# Editing a nanobody against the pyocin activator protein PrtN

The target was PrtN, a phage-related pyocin activator protein from Neisseriales, or possibly one domain of it.

Target sequence: MSRTAFLLMAQYEKPLIPLESAAADFLGISARLAKERAAAGTLPFPTMRLADSQKAPRLVHVDDLAKWIDETREDARKQWERSQV

Starting nanobody: QVQLVESGGGLVQAGDSLRLSCAASGLTVNTYLMGWFRQAPGREREFVASIFPNTGETYGTDSVKGRFAISRDNAKNTMYLQMNSLKPEDTAVYYCAAVDKPRGLYGTEYWGQGTQVTVSS

Computed backbone of the complex, before any changes:
Amino acid sequence: MSRTAFLLMAQYEKPLIPLESAAADFLGISARLAKERAAAGTLPFPTMRLADSQKAPRLVHVDDLAKWIDETREDARKQWERSQV
Amino acid sequence: QVQLVESGGGLVQAGDSLRLSCAASGLTVNTYLMGWFRQAPGREREFVASIFPNTGETYGTDSVKGRFAISRDNAKNTMYLQMNSLKPEDTAVYYCAAVDKPRGLYGTEYWGQGTQVTVSS
Repeated sequence: MSRTAFLLMAQYEKPLIPLESAAADFLGISARLAKERAAAGTLPFPTMRLADSQKAPRLVHVDDLAKWIDETREDARKQWERSQV
Repeated sequence: QVQLVESGGGLVQAGDSLRLSCAASGLTVNTYLMGWFRQAPGREREFVASIFPNTGETYGTDSVKGRFAISRDNAKNTMYLQMNSLKPEDTAVYYCAAVDKPRGLYGTEYWGQGTQVTVSS
């Protein structure tokens, strides 16, 4: 678990975050589009359901969300460094 | 002004117990996400355990599960880490941390200066 995951737990007050919340906060997309991308496997992080039901909410673990955030930040830093003179 | 001060570290033998304390000022330990991290030489700082502000529920990393217990005393405004069955691999500097509810990564985080725990075999 990273420092980013600790910050995410502070924000959401739980280690498992509803997909619609993570999608709104970090992807800027609707709940409908987030569900479509989760079903298609095209989100930048994995999702899961804790129950064997299509009605169970999709969740994102703070470790998986944090990993994507940290990788994206590192890639952005490298791109920014290449643009410096 | 928020300050976190760790205490209770030391040199112990494998199998011993230690209790770390994190005395807080400028915040209340039951209104922030509070937690413990540790950093061994040459390694990244890693999460150990946390206690959630509203429920007091705890969450700990697998490597310490069943051996370490996080708790708090709201009257003393202090968080604790009870470390049992200590192993040489638990040797690290232990830091307490507190976070106000951040929006994304813009939340304010506070850290103590750390307390050394050394476990000899």

The site lay around a helical stretch near the target's N-terminus, from Arg3 to Gln11. It also took in loop residues Met1, Glu13, Lys14 and Pro15, helical Phe26 and Ile69, and His61 on a strand. Numbering runs sequentially along each chain, without an antibody scheme.

Every structure and outcome here was computed, and none was measured in a laboratory. Each round edited the working design, the best so far, and was ranked against it. The starting nanobody could not be placed reliably on the target, so its contacts were unknown.

Round 1. S50R/E109N put a long cation in the binder's CDR2 and removed a negative charge from CDR3. Neither old residue had a known partner. The variant ranked lower and was dropped. Its placement was also uncertain, leaving no contacts to explain the decline.

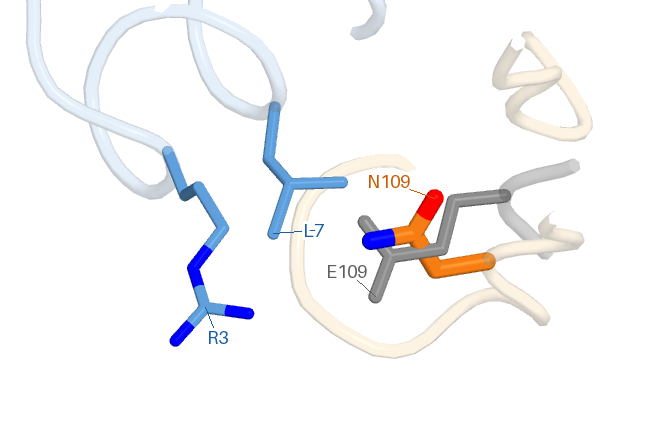
E109N near target Arg3 and Leu7, with the old side chain gray, the new one orange and target residues blue, as in all close-ups. The close-ups each come from a single predicted structure, whose polar contacts are dashed; only those that persist from model to model count as bonds in the text.

Round 2. F52K/L105E exchanged hydrophobic side chains in CDR2 and CDR3, both without assigned contacts, for charged ones. This pair ranked lower and was discarded. No dependable pose emerged, though a loss of nonpolar surface could have contributed.

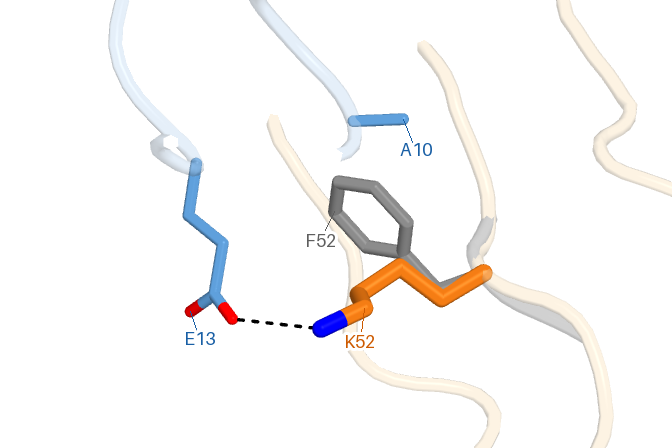
F52K near target Ala10 and Glu13, with the old binder overlaid on the new pose.

Round 3. L33F/R103A enlarged a CDR1 leucine to an aromatic ring and cut a CDR3 arginine to a methyl group. What the originals touched was unknown. The ranking barely moved, and the working design stood. The variant still lacked a settled position on the target.

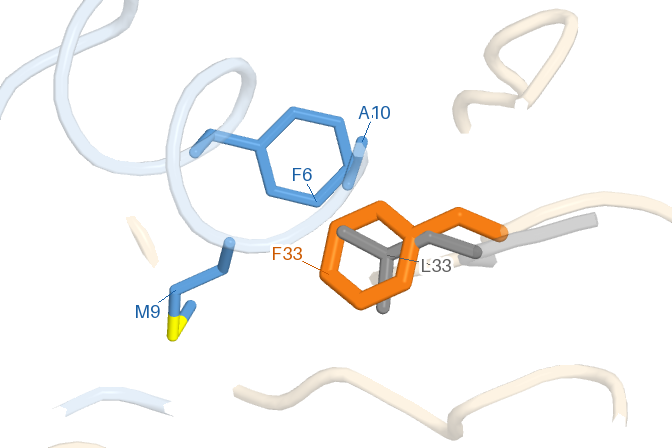
L33F beside target Phe6, Met9 and Ala10.

Round 4. G104N gave a polar amide to a flexible CDR3 glycine with no established partner. The result ranked about level and was not kept. Asparagine tolerates many of the backbone shapes that glycine adopts, which may have made the exchange mild.

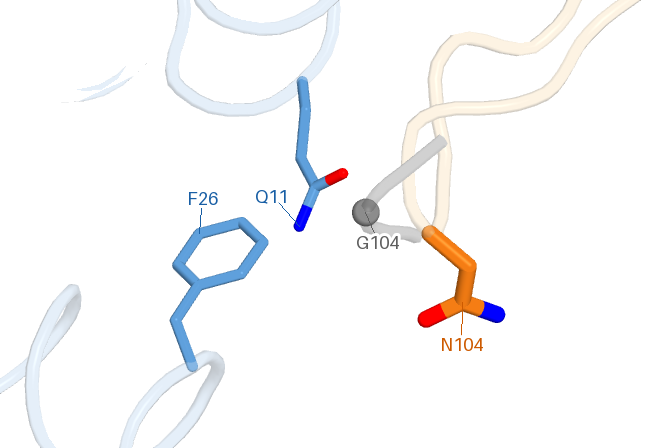
G104N with target Gln11 and Phe26.

Round 5. M34I/K101R made conservative exchanges in CDR1 and CDR3, where contacts were likewise undefined. The ranking was essentially unchanged, and neither edit was retained. Hydrophobicity and positive charge were preserved, and the binder's orientation remained unresolved.

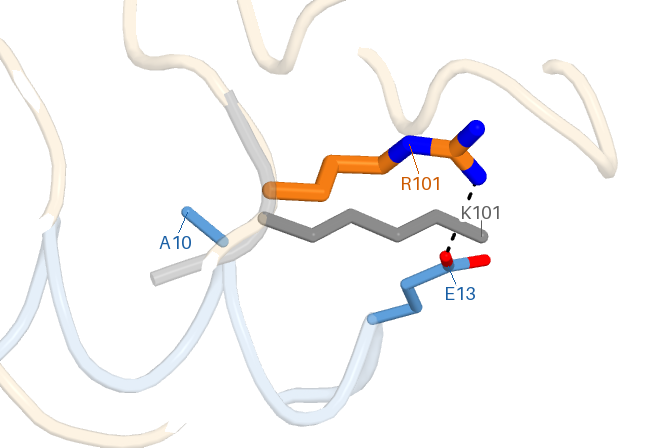
K101R near target Ala10 and Glu13.

Round 6. G35Y/F52Y added a large ring in CDR1 and a hydroxyl to a CDR2 phenylalanine, neither site having a known target neighbor. The design ranked lower and was set aside. Crowding where glycine had left room was one possibility, but no trustworthy pose supported it.

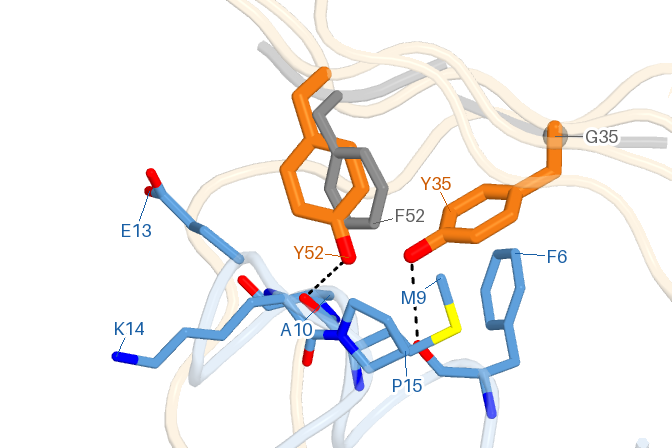
G35Y/F52Y with target Phe6, Met9, Ala10, Glu13, Lys14 and Pro15.

Round 7. S50Y replaced the small CDR2 serine, its contacts still unknown, with a bulky aromatic residue. It ranked lower, so serine stayed. The pose remained doubtful, but the declines with both tyrosine and, in a paired edit, arginine suggested limited room here.

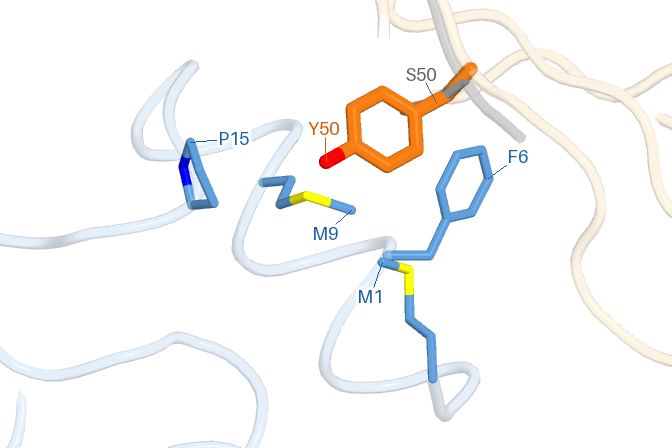
S50Y among target Met1, Phe6, Met9 and Pro15.

Round 8. G107S added a small hydroxyl-bearing side chain to another CDR3 glycine without an identified partner. It ranked neither clearly higher nor lower, and glycine remained. No interface could be defined for it.

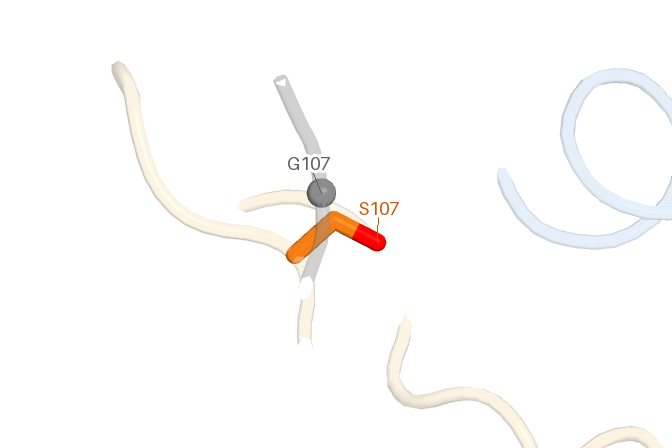
G107S, with no target residue near enough to draw.

Round 9. G35K/E109Y introduced a cation in CDR1 and an aromatic ring in CDR3, at positions with no assigned contacts. A lower ranking followed, and both were dropped. With the placement unreliable, the cost could not be traced to either edit.

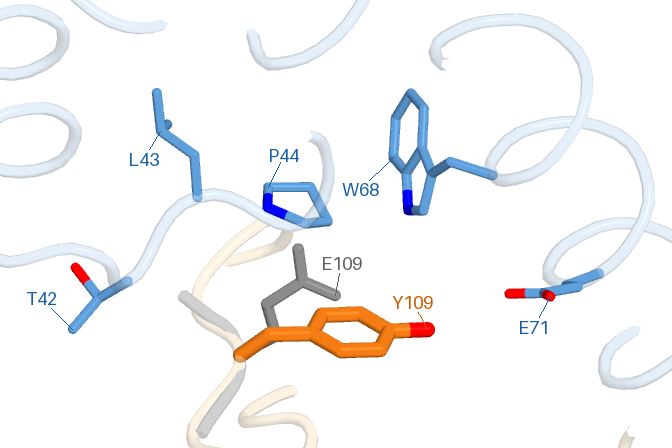
E109Y near target Thr42, Leu43, Pro44, Trp68 and Glu71, with the old binder overlaid on the new pose.

Round 10. F52K/P53K put adjacent lysines in CDR2, replacing a phenylalanine and a proline whose partners were unknown. The variant ranked lower and was rejected, again without a secure pose. Every variant altering Phe52 had declined, hinting that the plain ring mattered, although each carried another edit.

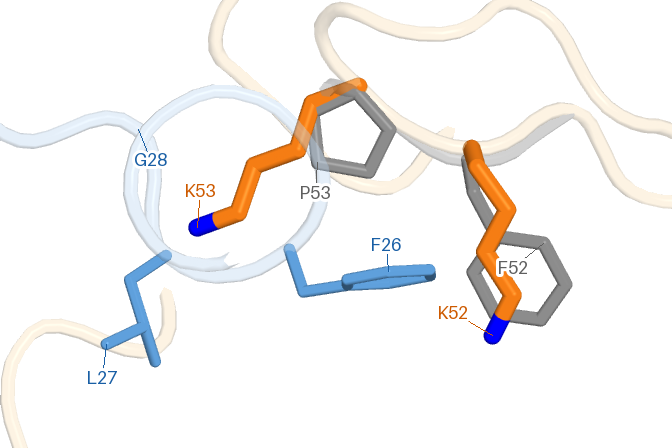
F52K/P53K near target Phe26, Leu27 and Gly28, with the old binder overlaid on the new pose.

Round 11. G35A/E109R added a methyl group in CDR1 and reversed a CDR3 charge. The old contacts were undetermined. This combination ranked lower and was not adopted. Position 35 may have tolerated little beyond glycine, but it was never edited alone, and the uncertain pose offered no explanation.

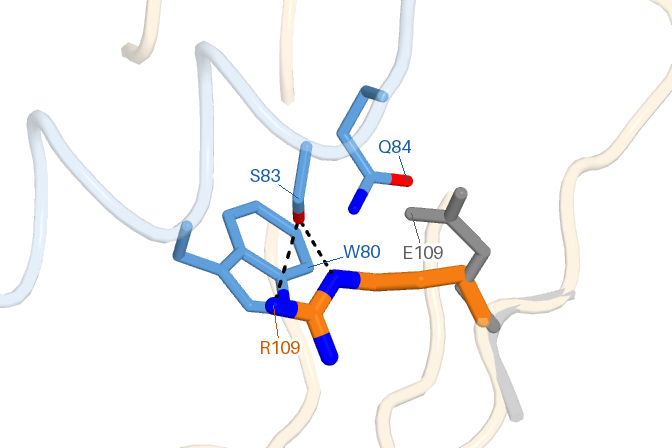
E109R near target Trp80, Ser83 and Gln84, with the old binder overlaid on the new pose.

Round 12. R103V traded the long CDR3 arginine, still without a known contact, for a short branched hydrocarbon. The two designs ranked much alike, and the working design was retained. Removing this charge was not enough to settle the binder on the target.

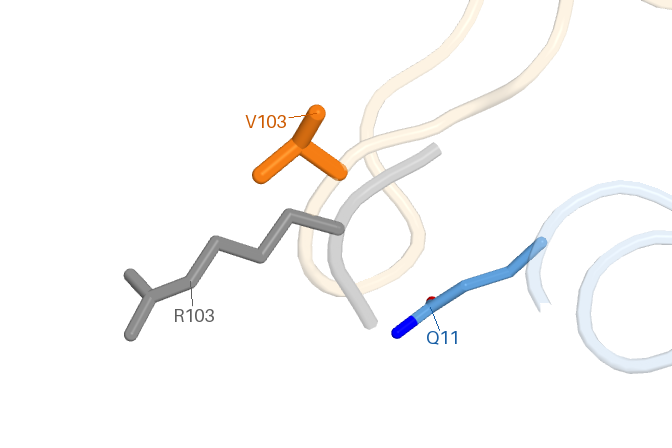
R103V beside target Gln11.

Round 13. Y59S removed an aromatic ring of undefined role from CDR2 while keeping a hydroxyl. The edit ranked lower, and tyrosine was kept. No contacts could be assigned, but the result suggested that the ring's surface or reach was useful.

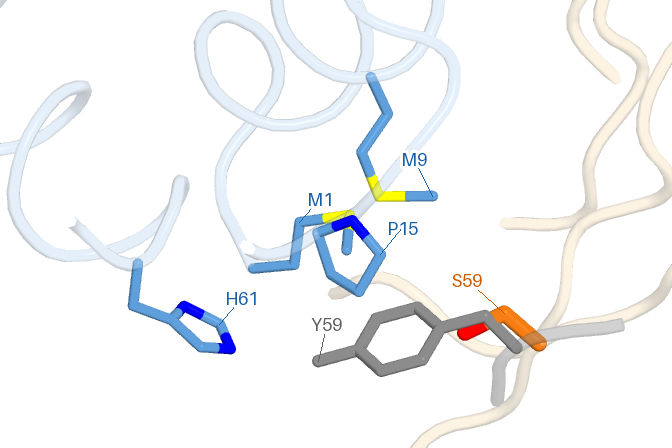
Y59S with target Met1, Met9, Pro15 and His61.

Round 14. E109I replaced the CDR3 glutamate, which had no established contacts, with a branched hydrophobic residue. It ranked far higher and became the working design. The binder now had a credible pose, with Ile109 resting against target Arg3, Phe6 and Leu7. Isoleucine probably suited the ring, the leucine and the hydrocarbon part of the arginine, where burying a carboxylate would be costly. Losing the negative charge seemed insufficient in itself, since the asparagine, tyrosine and arginine variants had ranked lower, though each included a second edit.

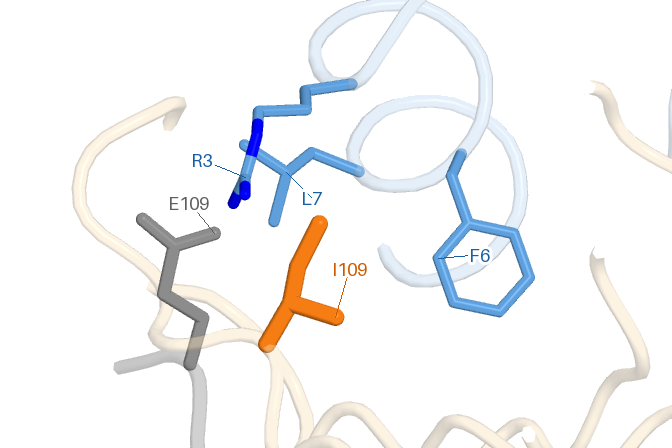
E109I beside target Arg3, Phe6 and Leu7.

Round 15. R103A/G104N altered neighboring CDR3 residues. Binder Arg103 had made no consistent contact, and Gly104 had only grazed target Gln11. The pair ranked higher and was carried forward. Ala103 now lay against target Ala10, while Asn104 brushed Leu7 and Gln11. A methyl group may have nestled against the helix more readily than a long charged chain, but the edits were not separated here. Both had appeared in level-ranking variants earlier, perhaps because there was then no settled interface to refine.

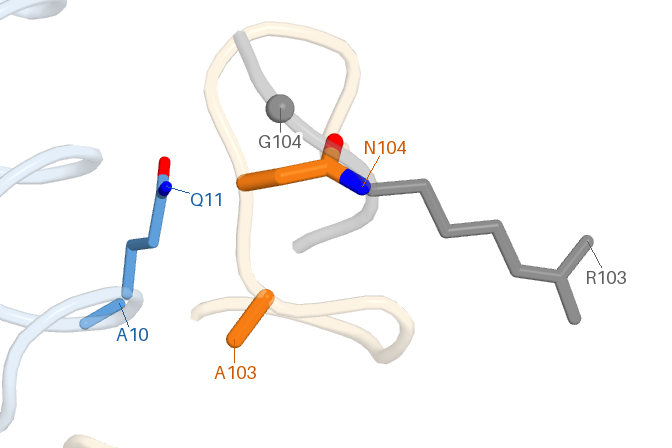
R103A/G104N with target Ala10 and Gln11.

Round 16. L33F/T55S enlarged a CDR1 residue and trimmed a CDR2 one. Binder Leu33 had sat against target Phe6, Met9 and Ala10, whereas Thr55 had no lasting contact. The variant ranked higher and became the working design. Phe33 kept the same partners, Ser55 made no persistent contact, and binder Asn54 gained one with target Glu13. The ring may have filled the nonpolar patch better, or serine may have let CDR2 adjust. Neither edit could be credited alone, and L33F had brought no evident gain alongside R103A in the starting design.

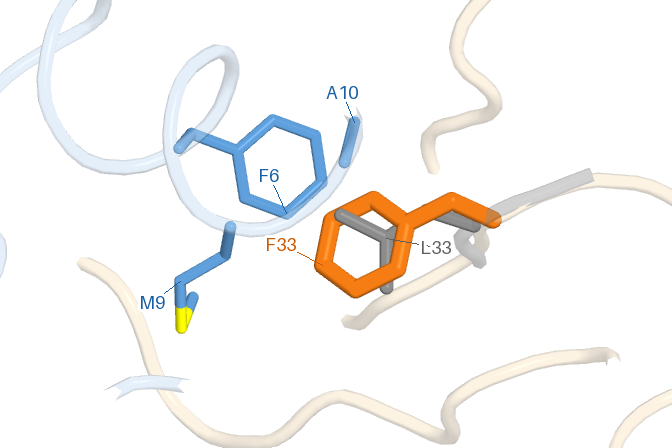
L33F with target Phe6, Met9 and Ala10.

Round 17. P53V/K101R replaced the CDR2 proline and a CDR3 lysine, neither of which touched the target consistently. The design ranked far lower and was discarded. Val53 made no regular contact, but Arg101 formed a salt bridge with target Glu13. Binder Tyr32 also met Ala10 and Glu13 and hydrogen-bonded to the Ala10 backbone. Against these gains, binder Phe47 lost target Met9, and Phe52 lost Lys14 and Pro15. The new contacts apparently did not make up for that aromatic packing. Proline may have held CDR2 in shape, as both variants lacking it declined, while K101R had earlier been part of a neutral pair. The cause was not isolated.

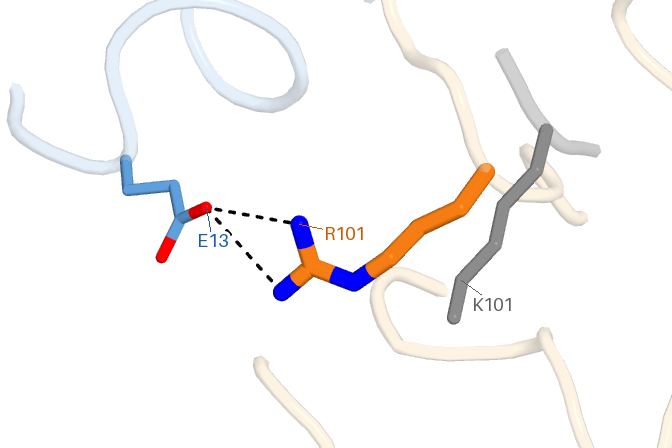
K101R beside target Glu13.

The best design overall came from round 16 and carried L33F/T55S/R103A/G104N/E109I. It ranked far higher than the start, and its interface was predicted with confidence.

Final nanobody: QVQLVESGGGLVQAGDSLRLSCAASGLTVNTYFMGWFRQAPGREREFVASIFPNSGETYGTDSVKGRFAISRDNAKNTMYLQMNSLKPEDTAVYYCAAVDKPANLYGTIYWGQGTQVTVSS

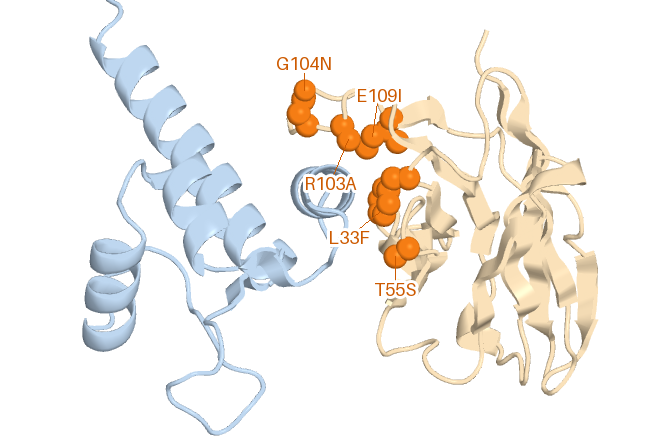
The whole final complex, with the target pale blue, the binder pale orange and side chains differing from the start as orange spheres.

The predictions favored a largely hydrophobic face laid over the target's N-terminal helix. The clearest preference was for isoleucine at binder position 109, against target Arg3, Phe6 and Leu7. Binder Phe33, Phe37, Phe47, Ala97 and Val99 also gathered around target Phe6. Small Ala103 met target Ala10, and Leu105 reached Leu8, Phe26 and Ile69.

In CDR2, the predictions favored aromatic side chains at 52 and 59. Binder Phe52 covered target Met9 and Glu13 through Pro15, while Tyr59 lay against Met1, Met9 and Pro15. Hydrogen bonds completed the modelled interface, from binder Tyr59 to target His61, Asn54 to Glu13, and the Gly107 backbone to Arg3.

The predictions disfavored bulk at binder position 50 and serine at 59. Less certainly, because the edits came in pairs, they argued against replacing Gly35, Phe52 or Pro53, against charge at 105 or 109, and against gaining a salt bridge at the expense of aromatic packing.